Scientist: Which surface does this nanobody cover on its target, an XRE family transcriptional regulator from Enterobacterales?

The target sequence is MLKSSEVKLAKIIADLAIFLEFTSEELLDPDAAVEAMEQVAAELQLLDDEERSNLANIFIDLSNEYEGDKSEYVRDLPESLGLI

The starting binder is EVQLQASGGGFVQPGGSLRLSCAASGATSSQAHMGWFRQAPGKEREFVSAIYVDNSGYHYYADSVKGRFTISRDNSKNTVYLQMNSLRAEDTATYYCAWLSRTRGGRSYSYWGQGTQVTVSS

Co-folded model of the target and the binder:
């Protein structure tokens, strides 16, 4: 059973990831964005296999709350973050 | 494609106020920022302020204008405003409105208006 707090935290992560991926370089240094995403992925990869699978499934479900390129990006987050 | 029309520039005395407007037209389904940049003759373009074009309304200011300028957005019209208070001679520049987006894969796109002149002088 998924906890409400886990879904909320996953949504926060997805929204931050979207900000880092889709914000123009006029406003956000791309190197800083890459470094931030690498730190997020490194922390999430400390999860055990069951935890990573659960989080991956939450991202896939959350992708339906987004449209277009952002929905596809969120659907791909499990692979991009090294959860699968 | 996005087309931008900036207006509201003019001549004011130090300490005065102006309000700039930027109307965006064209279809866009991706989230982006609308922003203001400025350029004085012989100087590089510099960031002034930006606002995220979504329900969050997140916005940012350059340190040099914090507390004096306020950016806002009219969601129903894709129009962004920059309220400029306590103007100083250093604020004299051509102000450009921009629509700033980035596609997945790291390609950034920007669309720029023609600019509107702001002159602050005694």

Colleague: It covers an acidic loop, target T23 to L27, and nearby helical residues including E21, F22, K70, Y73 and D76. Numbering is sequential along each chain, with no antibody scheme. All structures and binding effects here are computed rather than measured.

Scientist: The first step is L100F+T103S+S108A, in CDR3. Is it likely to reinforce the interaction?

Colleague: Binder L100 rests on target E26 and L27, T103 grazes target E21 and F22, and S108 hydrogen-bonds to the target's E25 backbone. The interaction is likely undermined. No reliable pose emerges to show which mutation is responsible.

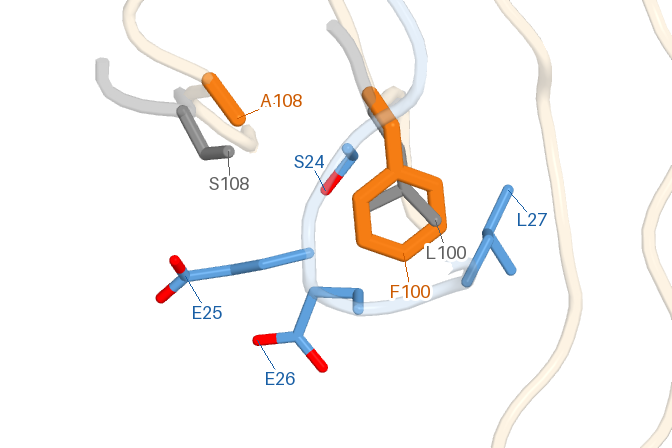
S108A and L100F are overlaid on the earlier pose near target S24 to L27, with old side chains gray, new ones orange and target residues blue. Each close-up shows one of several predicted models, with close polar atoms joined by dashes; the discussion ignores those that don't recur across predictions.

Scientist: Does L100F alone, replacing the leucine against target E26 and L27, disrupt association?

Colleague: Yes, predicted association is disrupted, with no dependable pose. The larger ring may fit poorly in this version of CDR3. The starting design remains the current lead.

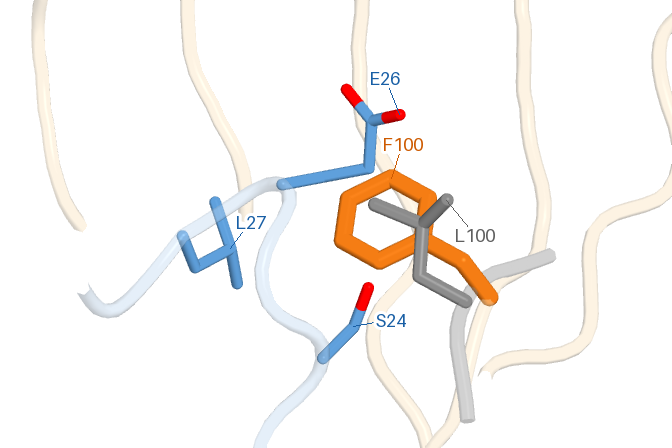
L100F is shown with target S24, E26 and L27.

Scientist: Is S30R+S101G+S108D likely to make the binder stickier?

Colleague: S30 in CDR1 brushes target K70, S101 brushes target F22 and S24, and S108 bonds to the target's E25 backbone. Yes, it is likely stickier, and this becomes the current lead. The R30 backbone hydrogen-bonds to target K70. D108 keeps the serine's bond and adds one to target S24, despite the like charge of neighboring E25. G101 still makes little contact but may let CDR3 bend differently. No single mutation can take the credit.

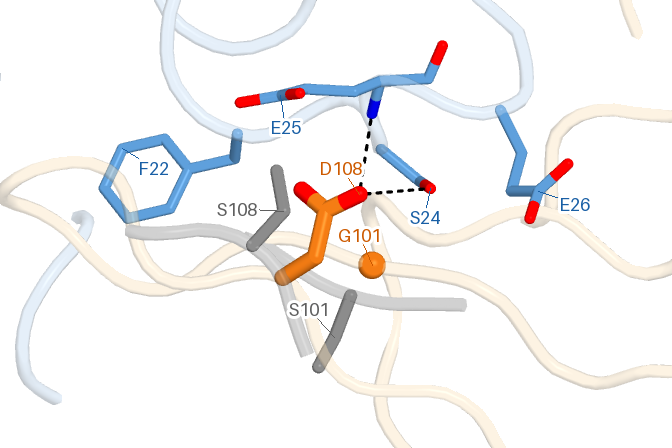
S108D and S101G are shown with target F22, S24, E25 and E26.

Scientist: In this background, does L100F retain, exceed or fall short of the current lead's binding?

Colleague: Here L100 lies against target L27. The variant's predicted binding far exceeds the lead's, so it is carried forward. F100 spans target S24, E26 and L27, and framework F37 meets target E26. Binder R45 loses its salt bridge to target E26, and binder A50 leaves target L27. Since the same mutation hurts the starting design, something in the previous step probably lets the broad ring settle against the loop.

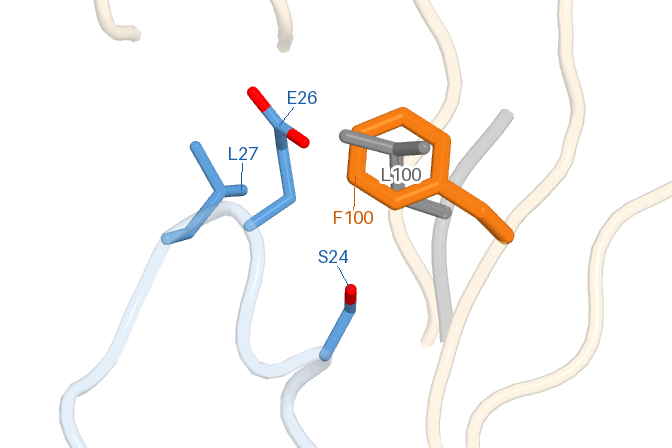
L100F appears beside target S24, E26 and L27.

Scientist: Tell me what Y52D+F100Y+R102K does to affinity.

Colleague: Y52 in CDR2 touches target F19, and F100 covers the target loop. R102 lies along target F22 and T23, bonds backbone to backbone with that F22, and forms a salt bridge with target E25. Predicted affinity drops sharply, with no credible pose. Lost aromatic packing, an added hydroxyl or lysine's shorter reach could each contribute.

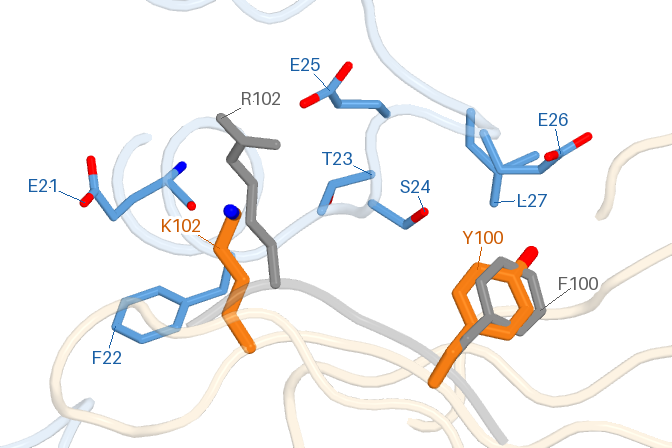
R102K and F100Y are overlaid on the earlier pose beside target E21 to L27.

Scientist: G101 in CDR3 only skims target F22 and S24. Is G101N likely to reinforce the interaction?

Colleague: No, it is likely undermined severely, and the binder's placement is uncertain. Such light contacts don't explain that. Glycine may permit a backbone shape that asparagine resists.

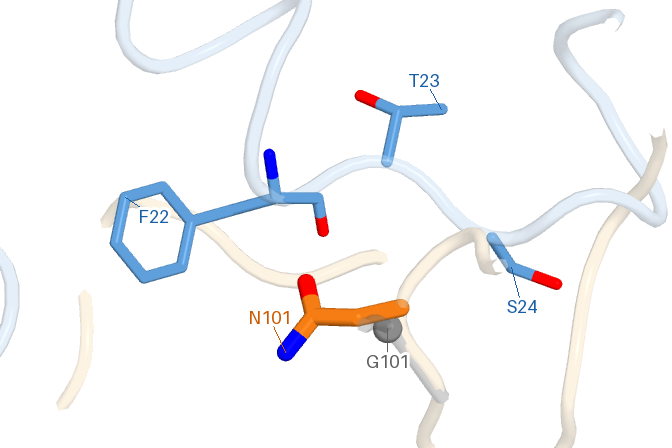
G101N is overlaid on the earlier pose near target F22, T23 and S24.

Scientist: Q31 in CDR1 sits against target I18. Does Q31F disrupt association?

Colleague: No, predicted association is promoted, and F31 joins the current lead. It keeps target I18 and also reaches target Y66 and K70. A phenyl ring plausibly suits this patch of isoleucine, tyrosine and lysine's hydrocarbon stem better than a polar amide does.

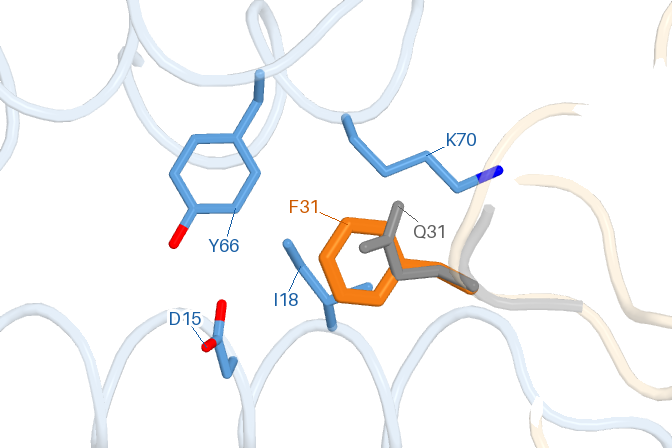
Q31F is shown with target D15, I18, Y66 and K70.

Scientist: Is F100L+R104K+D108S likely to make the binder stickier?

Colleague: F100 and D108 hold the target loop, while R104 lies against target E21, F22 and Y73 and pairs with target D76. The variant is likely much less sticky, with no trustworthy pose. It undoes two accepted mutations and removes arginine's flat guanidinium group, so the causes can't be separated.

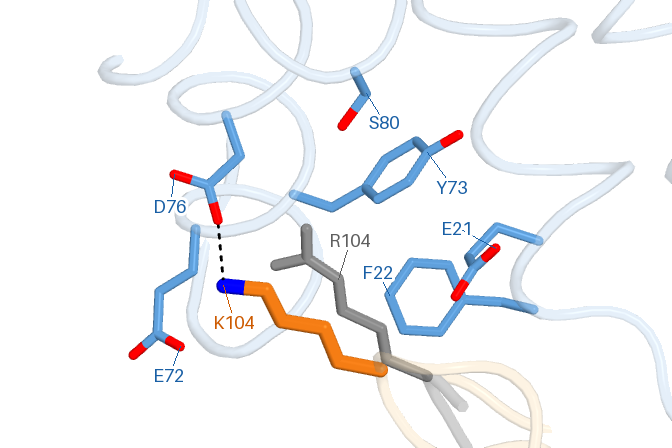
R104K is shown with target residues including E21, F22, Y73 and D76.

Scientist: R102H replaces the arginine along target F22, T23 and E25. Does it retain, exceed or fall short of the current lead's binding?

Colleague: It is predicted to fall far short. Its contacts are unresolved, but histidine is shorter and mostly neutral, so it probably cannot keep the salt bridge.

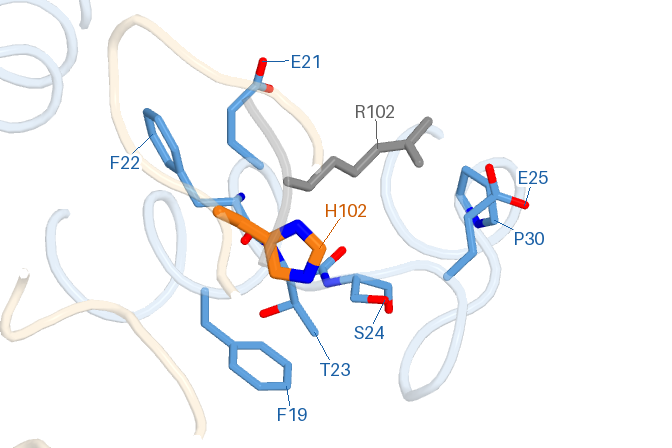
R102H is overlaid on the earlier pose near target F22, T23 and E25.

Scientist: The backbone of G105 in CDR3 hydrogen-bonds to target E21. What does G105F do to affinity?

Colleague: It greatly lowers predicted affinity. F105 finds no lasting contact, binder R102 loses its packing and salt bridge with target E25, and binder D108 stops packing there too. A bulky residue may reshape CDR3 and displace its neighbors.

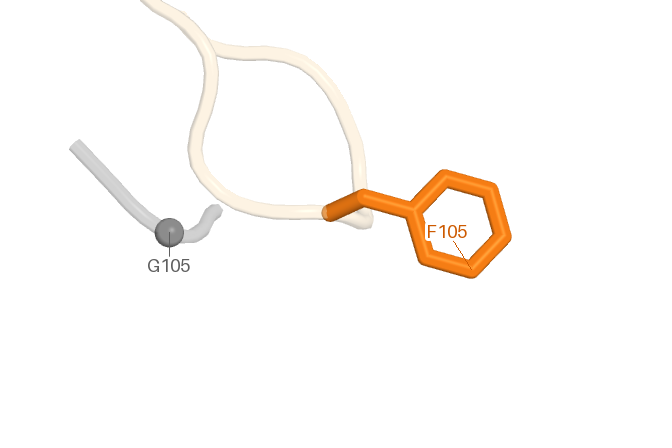
G105F is shown with the old binder laid onto the new pose and no target residue close enough to draw.

Scientist: D108 hydrogen-bonds to target S24 and the E25 backbone. Is D108E likely to reinforce the interaction?

Colleague: No, it is likely undermined badly, with no clear pose. The charge is unchanged, so the extra methylene may push the carboxylate past its partners.

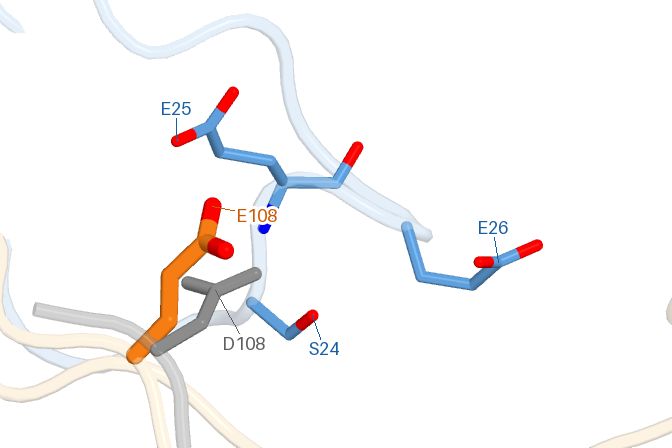
D108E is overlaid on the earlier pose near target S24, E25 and E26.

Scientist: Does R102T, at the arginine paired with target E25, disrupt association?

Colleague: Yes, modelled association is heavily disrupted, leaving no reliable contacts to inspect. Like histidine, threonine probably lacks the reach and charge this site favors.

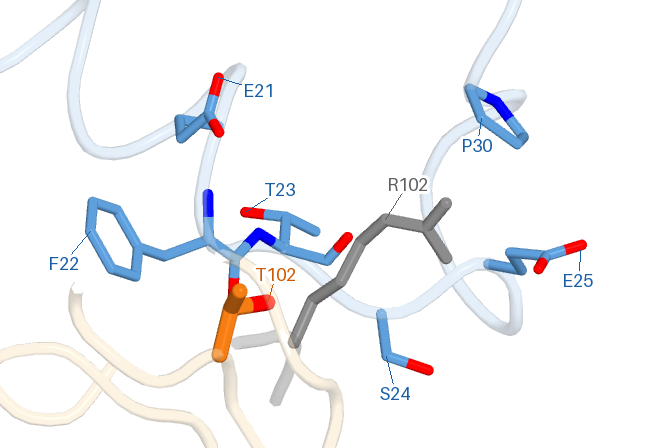
R102T is overlaid on the earlier pose beside target F22, T23 and E25.

Scientist: Is G101F, at the glycine grazing target F22 and S24, likely to make the binder stickier?

Colleague: No, likely far less sticky, and its position is unsettled. Polar and aromatic replacements both fare poorly, which suggests a need for glycine's small size or flexibility.

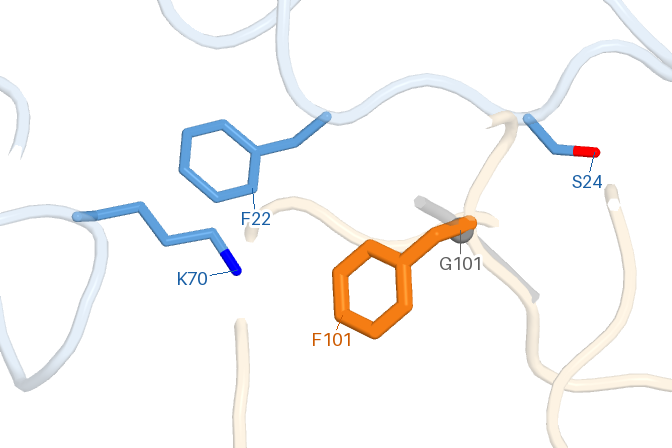
G101F is overlaid on the earlier pose near target F22, S24 and K70.

Scientist: How does F31I+F100Q+G105H compare with the current lead?

Colleague: F31 contacts target I18, Y66 and K70, F100 covers the target loop, and G105 bonds to target E21. Expected binding falls far short, without a convincing pose. Losing either ring or the glycine could be responsible.

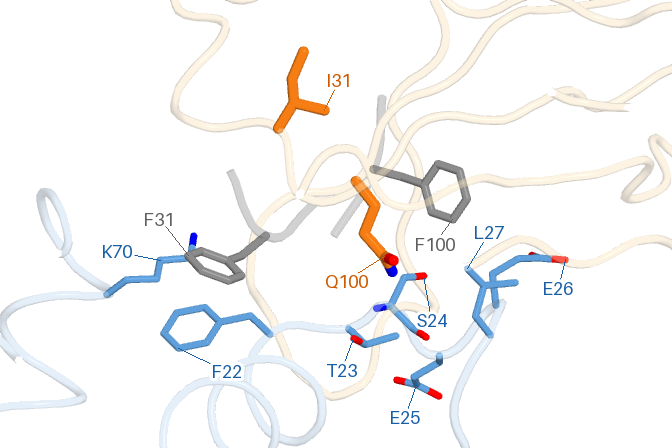
F31I and F100Q are overlaid on the earlier pose with target F22 to L27 and K70.

Scientist: Tell me what H33Y+F100L+D108Y does to affinity.

Colleague: H33 in CDR1 rests on target T23 and L27, F100 on target S24, E26 and L27, and D108 on target S24 and E25. Computed affinity falls steeply, and no firm pose results. The tyrosines may crowd the loop while leucine covers less of it, but the effect of H33Y alone is unknown.

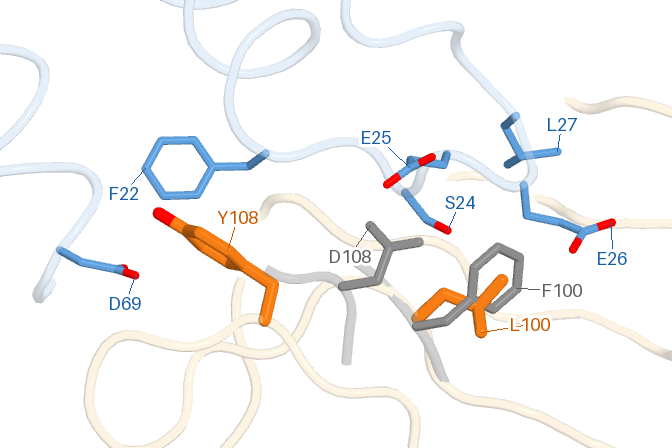
D108Y and F100L are overlaid on the earlier pose near target S24 to L27.

Scientist: Is F100H, changing the ring over target S24, E26 and L27, likely to reinforce the interaction?

Colleague: No, it is likely much weakened, with no secure placement. A smaller, more polar ring is probably a poorer partner for target L27.

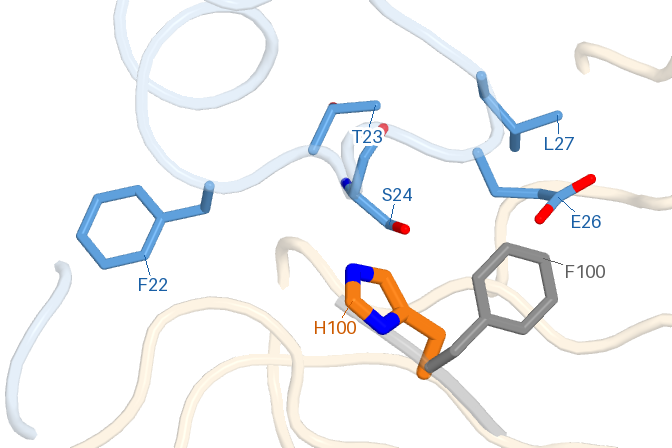
F100H is overlaid on the earlier pose beside target S24, E26 and L27.

Scientist: Does D108H, replacing the aspartate bonded to target S24 and E25, disrupt association?

Colleague: Yes, predicted association is strongly disrupted, and the pose is uncertain. Removing a negative charge beside target E25 apparently cannot make up for losing aspartate's hydrogen-bond geometry.

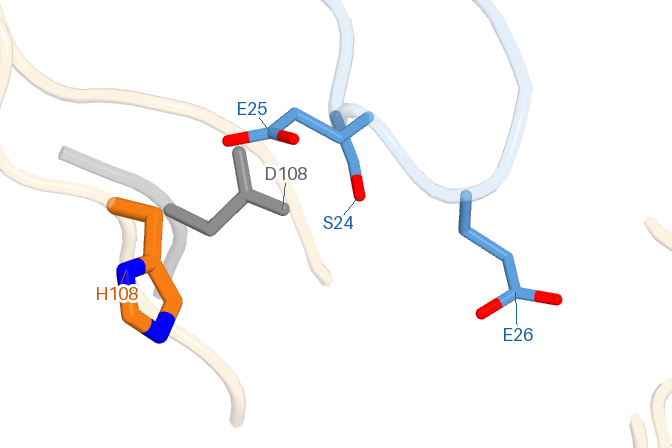
D108H is overlaid on the earlier pose near target S24, E25 and E26.

Scientist: Is Y52F+G101L+D108N likely to make the binder stickier?

Colleague: Y52 touches target F19, G101 skims target F22 and S24, and D108 bonds to target S24 and E25. It is likely far less sticky, with no dependable pose. Other replacements of G101 make leucine a suspect, though this step doesn't isolate it.

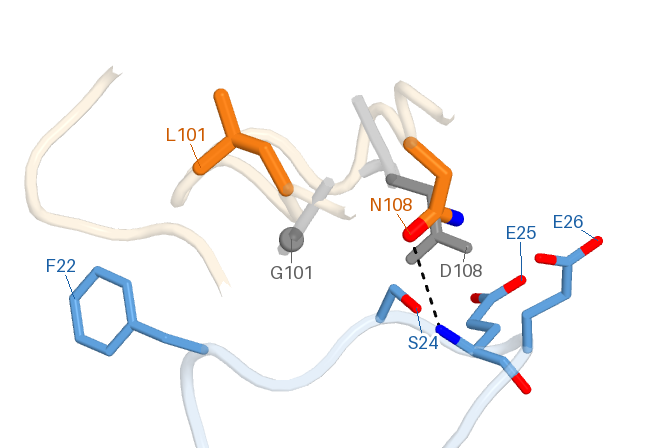
D108N and G101L are shown with target F22, S24, E25 and E26.

Scientist: Which design is best overall?

Colleague: The one carrying S30R+Q31F+L100F+S101G+S108D. It has a confidently modelled interface and is predicted to bind far better than the start.

Its sequence is EVQLQASGGGFVQPGGSLRLSCAASGATSRFAHMGWFRQAPGKEREFVSAIYVDNSGYHYYADSVKGRFTISRDNSKNTVYLQMNSLRAEDTATYYCAWFGRTRGGRDYSYWGQGTQVTVSS

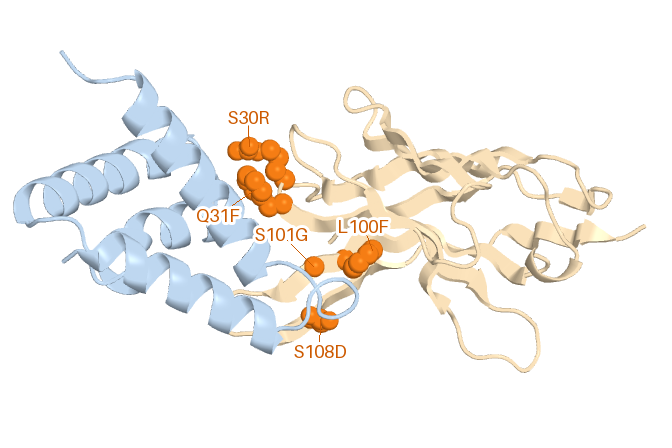
The whole final complex shows the target in pale blue and the binder in pale orange, with side chains changed from the start as orange spheres.

Scientist: What does this target want from a binder?

Colleague: The predictions favor aromatic packing, with binder F31 against target I18, Y66 and K70, and binder F100 across target S24, E26 and L27. F100 helps only once S30R+S101G+S108D is present, so a rejected mutation can merit another try in a new background. Binder H33, F37, F47 and Y60 also line the target loop, and binder Y52 meets target F19.

They also favor long, positive side chains, with binder R102 paired to target E25 and binder R104 to target D76, though only R102 is varied alone. Position 108 prefers a short aspartate bonded to target S24 and the E25 backbone. The value of binder R30 is less clear, since it ends up near the like charge of target K11.

The predictions argue against adding side chains at binder G101 or G105, shortening R102, making F100 more polar or enlarging D108. Keeping CDR3's shape appears to matter as much as matching the target's chemistry.